A tryptophan sits amid the helices of the binding site on this target, a HEPN-like nuclease of the MAE_28990/MAE_18760 family from Cyanophyceae. Nonpolar side chains surround its ring, with charged residues along the edges of the site. The binder is a three-helix minibinder of 94 residues. All structures and binding effects described here come from computation, not experiment.

Target sequence: MSIQTLEDLNKTLATDIAWRKKALSEIKTLIELKNVSPQRHNVCIRSGICILYAHWEGFVKLTGNSYVEYIRTKRLRYGQLSSNIG

Starting binder: SELKKEIKEFIKDSIELLKLILEKIEKEERRDDRRDEEIRRAFRKLLSRLQELKEEFEKGDPPELFRIAEKFIREIKKYFRKEMREERDHRRDH

In silico complex, binder last:
Amino acid sequence: MSIQTLEDLNKTLATDIAWRKKALSEIKTLIELKNVSPQRHNVCIRSGICILYAHWEGFVKLTGNSYVEYIRTKRLRYGQLSSNIG
Amino acid sequence: SELKKEIKEFIKDSIELLKLILEKIEKEERRDDRRDEEIRRAFRKLLSRLQELKEEFEKGDPPELFRIAEKFIREIKKYFRKEMREERDHRRDH
């Protein structure tokens, strides 16, 4: 999807967050389960941290890439765009 | 804006997940496992980073927000490297 307006950028990021929020909710439900062995419980805890890491890394990367694409498409002077991305 | 609201909720959900994880670990800490204490300390640091991120996001400083999010990501990655190193060292000692 080409990111040409601020609305395109916001929609892209909001859509991505909705999916990631759902993923966090699903792992939270698994961690709340009460009839699991200690071994399975430990796997759920570690999975929760892995999922948190993966989604934060994915969201930060998408946000950065989407912002750069938005600036490129807006056709601002390249030198100023590079200094403003920071 | 709608995006700012969504990001705020994502940070909140992340904080709630970490608090739940800490609660579960704290209940099992009563078995007095030294590894559980180290994990609890690591997760409290992660929670502190997320709360810091929430505060910075509410200030509305986008470049600072990304810097703090990367610090949070680095803290999680550091936790996983420590876990993998300790598991490998245990195997090699046998």
């Amino acid at each position: 999807m080409s990111i040409q307006t601020l609305e395109d950028l916001n929609k892209t990021l909001a859509t991505d967050i909705a999916w990631r929020k759902k993923a966090l909710s699903e792992i939270k439900t698994l961690i709340e389960l009460k009839n699991v062995s200690p071994q399975r419980h430990n796997v759920c805890i570690r999975s929760g941290i892995c999922i948190l890491y993966a989604h934060w890394e994915g969201f930060v990367k998408l946000t950065g890439n989407s912002y750069v694409e938005y600036i490129r498409t807006k056709r601002l002077r390249y030198g100023q765009l590079s200094s403003n991305i920071g | 804006s709608e995006l700012k609201k969504e990001i705020k909720e994502f940070i909140k959900d992340s904080i709630e997940l970490l608090k739940l994880i800490l609660e579960k670990i704290e209940k099992e800490e009563r078995r007095d496992d030294r590894r559980d204490e180290e994990i609890r300390r690591a997760f409290r640091k992660l929670l502190s980073r997320l709360q810091e991120l929430k505060e910075e996001f509410e200030k509305g400083d986008p470049p600072e927000l990304f810097r703090i999010a990367e610090k949070f990501i680095r803290e999680i990655k550091k936790y996983f490297r420590k876990e993998m190193r300790e598991e490998r060292d245990h195997r090699r000692d046998h």

Binder helix 1 runs the length of the site, with Phe10 among the target's Ile17, Arg20, Lys21, Leu24 and Trp56, the tryptophan in question. Helix 2 reaches the target's Ile49 and Trp56, and helix 3 covers its Tyr53 and Val60. Each variant adds mutations to the baseline, the best design so far, and is compared with it. Mutations always refer to the binder.

Glu9Arg/Ile76Trp leaves computed binding about level with the starting design. Arg9 replaces a salt bridge to the target's Lys21 with a pairing of like charges, while Trp76 keeps the contact with target Tyr53 and extends to Leu52. A cost and a benefit may cancel, or both may be small.

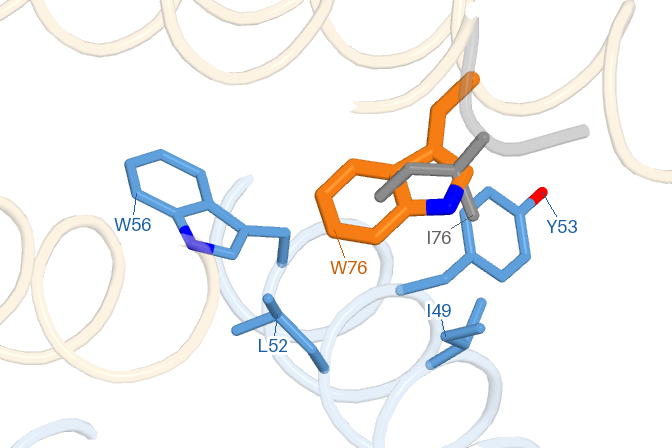
Ile76Trp beside target Ile49, Leu52, Tyr53 and Trp56, with the old side chain gray, the new one orange and the target's residues blue. In every panel, a dashed line is a polar contact in that particular model; only those that persist from model to model count as bonds in the text.

Leu50Tyr/Phe72Tyr is a poorer predicted binder. Tyr50 adds a hydrogen bond to the target's Trp56, but Tyr72 gives up the phenylalanine's steady contacts with that ring and with Leu52. A hydroxyl is costly to bury without a partner, which may make tyrosine a poor match at position 72.

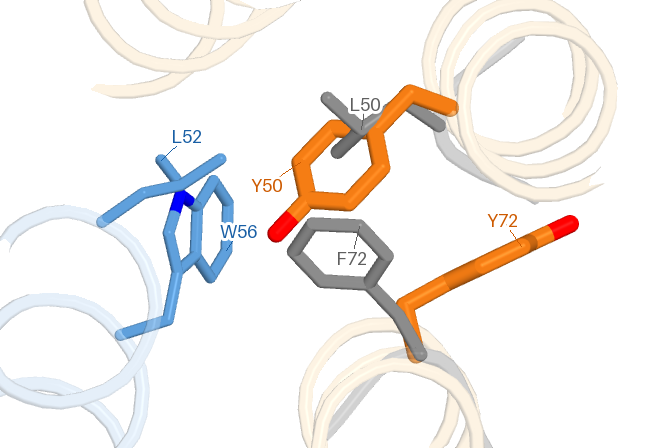
Leu50Tyr and Phe72Tyr with target Leu52 and Trp56.

With Ser14Phe/Ile25Arg, computed binding goes down sharply, and the binder can no longer be placed reliably. In the baseline, the small Ser14 hydrogen-bonds to the target's Trp56, and Ile25 rests against its Ile45. A bulky ring may crowd the first spot, and a charge may suit the second poorly.

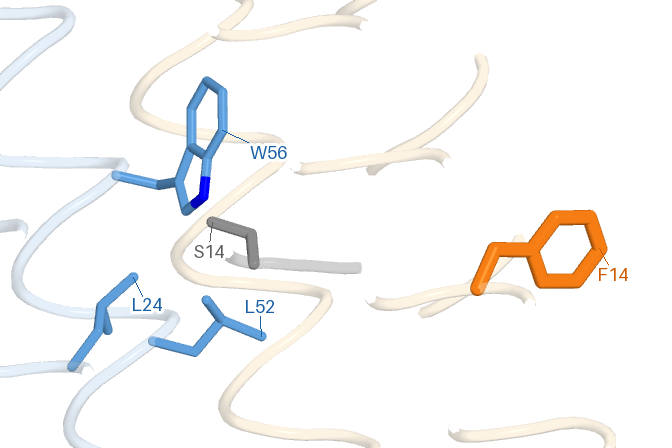
Ser14Phe, laid onto the baseline's pose, with target Leu24, Leu52 and Trp56.

Leu46Thr/Leu53Gln is predicted to weaken binding. Binder position 46 has no lasting contact with the target either way, whereas the polar Gln53 loses the leucine's contact with target Trp56. That loss is a plausible cause, though threonine, a weaker helix former than leucine, could also unsettle helix 2.

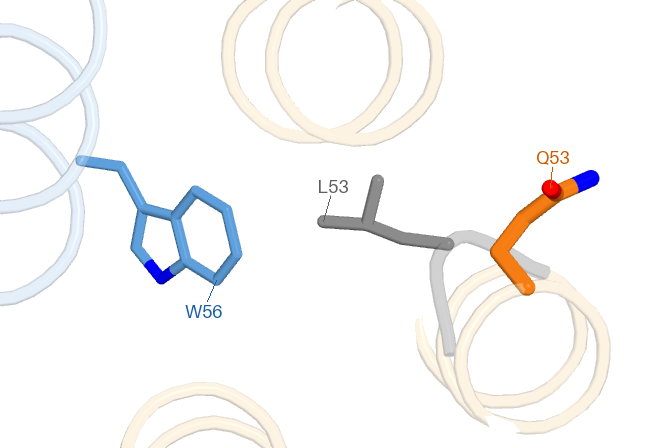
Leu53Gln next to target Trp56.

Phe72Met/Ile76Glu ranks worse than the baseline. Met72 still meets the target's Trp56 but no longer its Leu52. Glu76 stays against target Tyr53, putting a carboxylate where a hydrocarbon was, and the binder's nearby Lys77 and Tyr79 lose their contacts. Helix 3 appears to cover this nonpolar stretch less well.

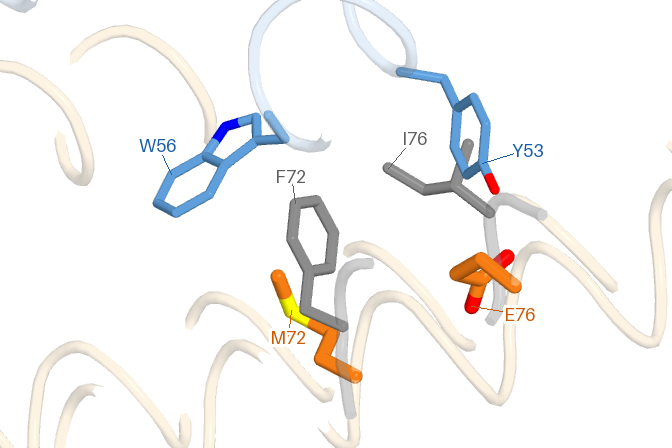
Ile76Glu and Phe72Met with target Tyr53 and Trp56, the old binder laid onto the new pose.

Phe10Gln/Phe43Met brings a large predicted loss, with no trustworthy model of the complex. The baseline's Phe10 spans the target surface from Ile17 to Trp56, and its Phe43 touches target Ile49. Replacing the broadly engaged Phe10 ring with a polar amide is the likelier problem, although the two effects are not separated.

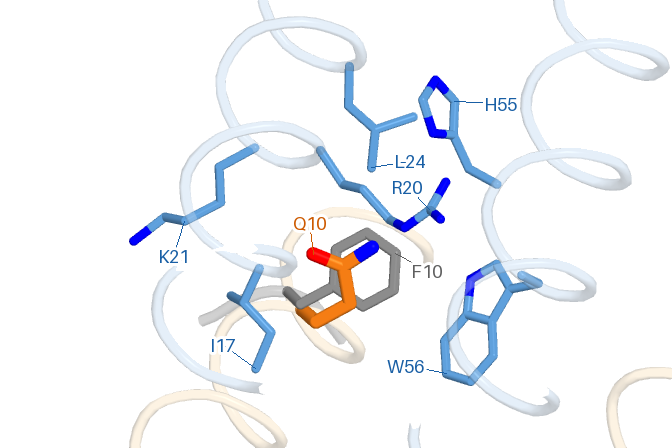
Phe10Gln among target Ile17, Arg20, Lys21, Leu24, His55 and Trp56.

Phe10Ile/Leu50Val is a much poorer predicted binder, and its position on the target is uncertain. Both original residues touch the target's Trp56, and both replacements are smaller and branched close to the backbone. Staying hydrophobic is apparently not enough, perhaps because the shorter side chains leave gaps.

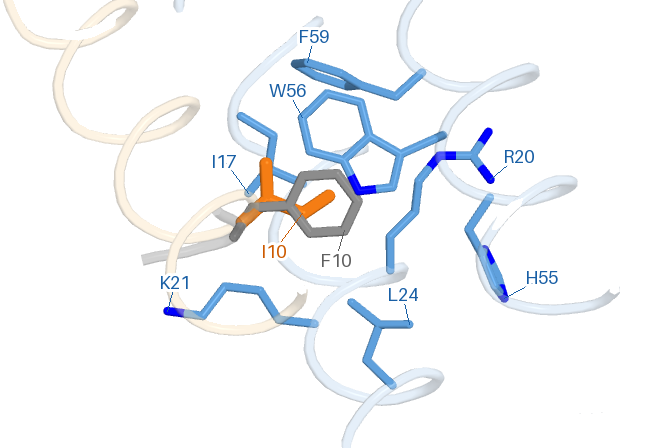
Phe10Ile among target Ile17, Arg20, Lys21, Leu24, His55, Trp56 and Phe59.

For Ile21Leu/Arg35Gln, the prediction is essentially unchanged. Leu21 keeps the isoleucine's contacts with target Ile31, Gly48 and Ile49, and adds Ile45. Gln35 removes a positive charge near the target's Arg46. Both changes look chemically helpful, yet together they bring no clear benefit, so the starting design remains the baseline.

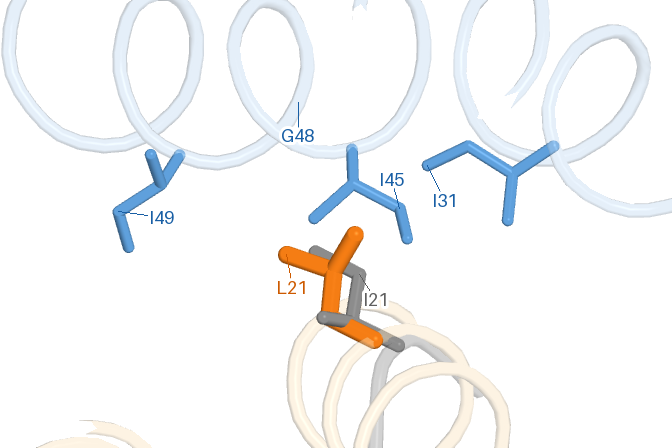
Ile21Leu with target Ile31, Ile45, Gly48 and Ile49.

Phe10Tyr/Leu53Arg lowers computed binding. Tyr10 touches the same target residues as the phenylalanine, while Arg53, like glutamine before it, fails to stay against target Trp56. This suggests that position 53 needs a nonpolar side chain, though the added hydroxyl at position 10 may carry its own cost.

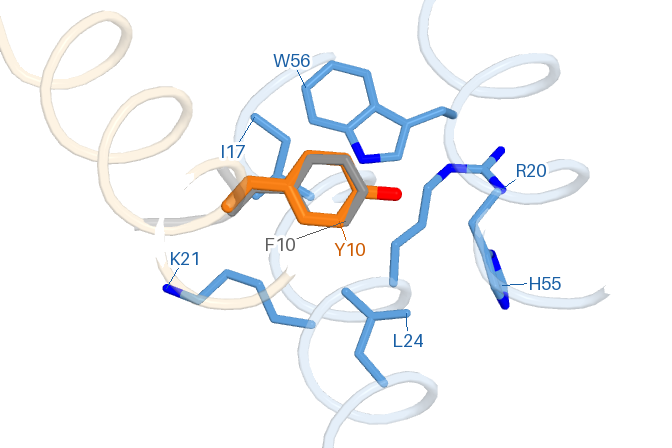
Phe10Tyr among target Ile17, Arg20, Lys21, Leu24, His55 and Trp56.

Ile21Leu/Glu28Ile ranks about the same as the baseline. Leu21 again reaches the target's Ile45. Where Glu28 only grazes target His41, Ile28 lies against both His41 and Ile45. Extra nonpolar contact at this end of the site does not appear to pay, and neither mutation is kept.

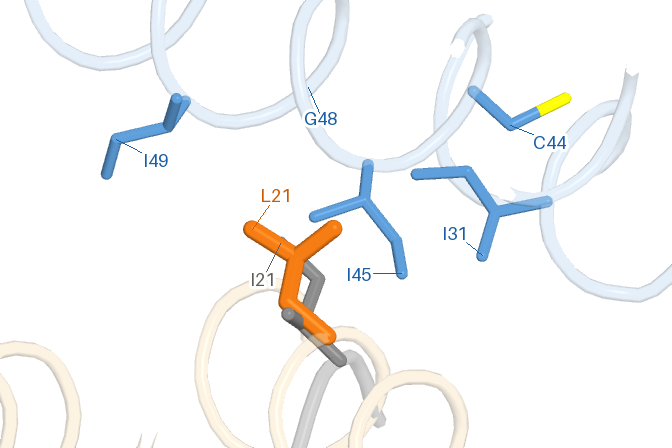
Ile21Leu with target Ile31, Cys44, Ile45, Gly48 and Ile49.

Asp61Asn/Glu87Gln is a better predicted binder. Each mutation turns an acid into a neutral amide. Loop position 61 has no steady contact with the target before or after, and Gln87 merely brushes the target's Arg46, which the glutamate does not steadily touch. Binder Phe10 also picks up target His55, but these small shifts do not explain the result. Both mutations enter the baseline.

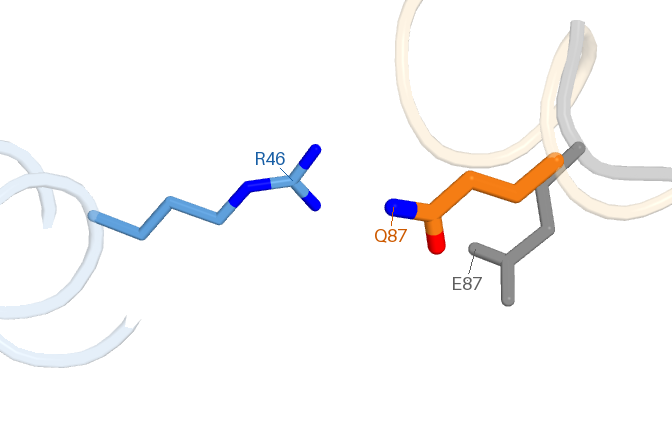
Glu87Gln near target Arg46.

Arg30Lys/Leu53Met gives a predicted gain over that new baseline. Lys30, in a loop, drops the arginine's faint contact with target Asn42. Met53 stays against target Trp56, and its flexible, nonpolar chain may let the helices settle differently. The binder's Phe10 now reaches target Phe59 and its Leu17 reaches Leu52, while its Leu50 leaves Trp56. Neither mutation can be credited alone, and both are carried forward.

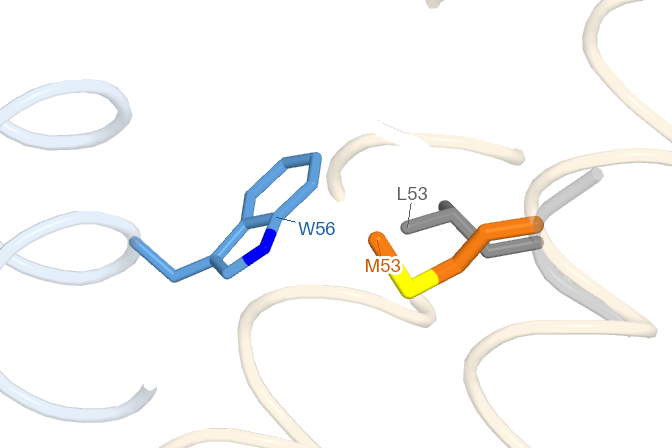
Leu53Met next to target Trp56.

Under Lys30Asp/Ile73Arg, computed binding goes down. Position 30 remains clear of the target. Ile73 touches target Tyr53, Trp56, Glu57 and Val60, whereas Arg73 retains only Tyr53 and Glu57. Despite the opposite charges, no salt bridge to Glu57 appears, and losing nonpolar cover over Trp56 and Val60 probably matters.

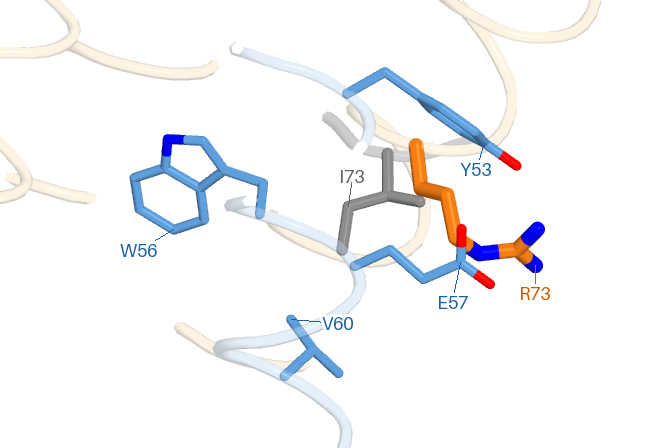
Ile73Arg with target Tyr53, Trp56, Glu57 and Val60.

Phe66Leu/Phe80Tyr ranks worse. The smaller Leu66 keeps the target's Thr63 but lets go of its Phe59 and Val60. Further along helix 3, Tyr80 keeps target Cys50 but loses Ile49. Both substitutions give up hydrophobic partners, so either could account for the decline.

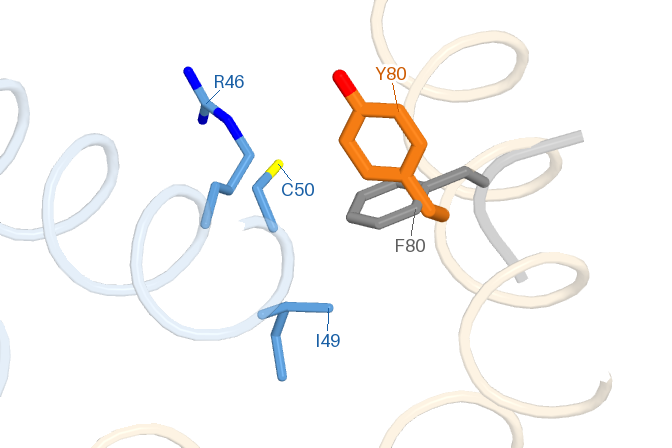
Phe80Tyr with target Arg46, Ile49 and Cys50.

Ile21Phe/Arg67Ile is predicted to weaken binding. Position 67 makes no lasting target contact in either form. Phe21 keeps the isoleucine's partners and adds target Ile27, but binder Phe10 loses target Phe59 and binder Leu17 loses Leu52. Since leucine is tolerated at position 21, the larger ring may be nudging helix 1 out of place.

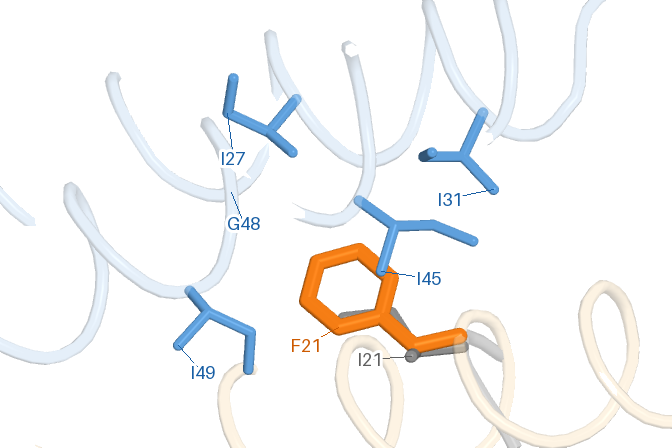
Ile21Phe with target Ile27, Ile31, Ile45, Gly48 and Ile49.

Phe43Leu/Arg91Val makes little difference to computed binding. Leu43 touches the target's Ile49 just as the phenylalanine does, and position 91 stays off the interface. An aromatic ring therefore seems dispensable at position 43, which adds to the suspicion that Phe10Gln drove the earlier loss with Phe43Met. The baseline stays as it is.

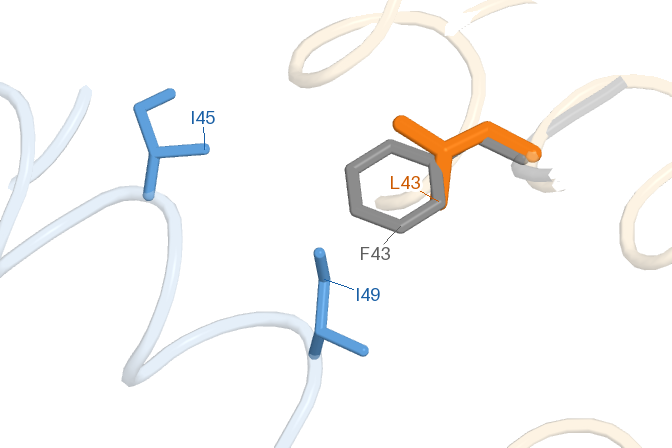
Phe43Leu with target Ile45 and Ile49.

Glu6Leu/Met53Trp ranks far worse. Leu6 keeps the target's Ala14 but loses Ile17 and the glutamate's salt bridge to Lys21. Trp53 touches target Trp56 and Phe59, while binder Phe66 loses Phe59 and Val60. The big ring may be displacing helix 3, though the lost salt bridge could matter as much.

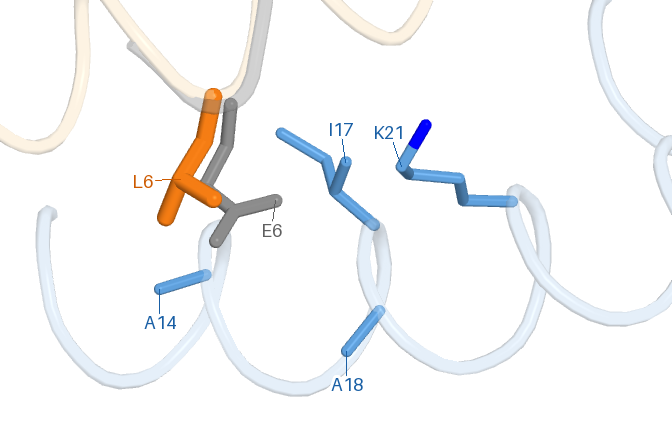
Glu6Leu with target Ala14, Ile17, Ala18 and Lys21.

The best design overall carries Arg30Lys/Leu53Met/Asp61Asn/Glu87Gln. It is a far better predicted binder than the start, and its interface is modelled with confidence.

Final binder: SELKKEIKEFIKDSIELLKLILEKIEKEEKRDDRRDEEIRRAFRKLLSRLQEMKEEFEKGNPPELFRIAEKFIREIKKYFRKEMREQRDHRRDH

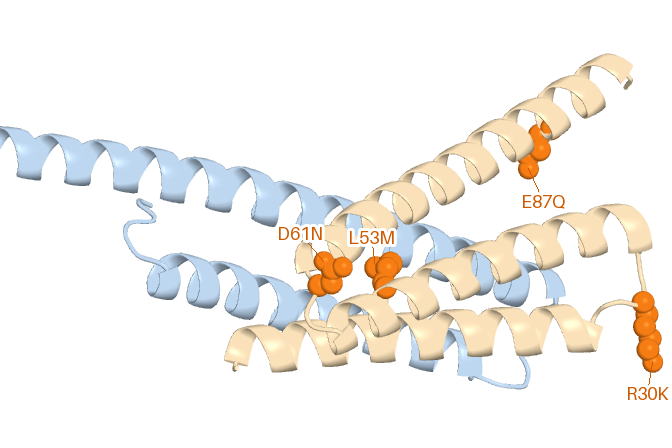
The final complex, with the target pale blue, the binder pale orange and the side chains that differ from the start as orange spheres.

The predictions favor a close-fitting, mostly nonpolar shell around the target's Trp56. On the binder, that means phenylalanine at positions 10 and 72, isoleucine at 73, methionine at 53 and a small, hydrogen-bonding serine at 14. Phe66 and Phe80 extend the cover to the target's Val60 and Ile49. Near that Ile49, isoleucine or leucine suits binder position 21, and phenylalanine or leucine suits 43.

At the edges, the favored design keeps salt bridges from binder Glu6 and Glu9 to target Lys21, from Glu16 to Lys28, and from Glu83 to Arg46, although Glu9 appears replaceable. It also has neutral amides at positions 61 and 87, for reasons the contacts leave open.

Because the mutations come in pairs, the warnings for single positions are inferences. The predictions argue against polar or charged side chains at binder positions 53, 73 and 76, smaller ones at 10 and 66, added hydroxyls at 72 and 80, and bulky rings at 14, 21 and 53. A larger side chain that touches more of this target does not necessarily raise computed binding.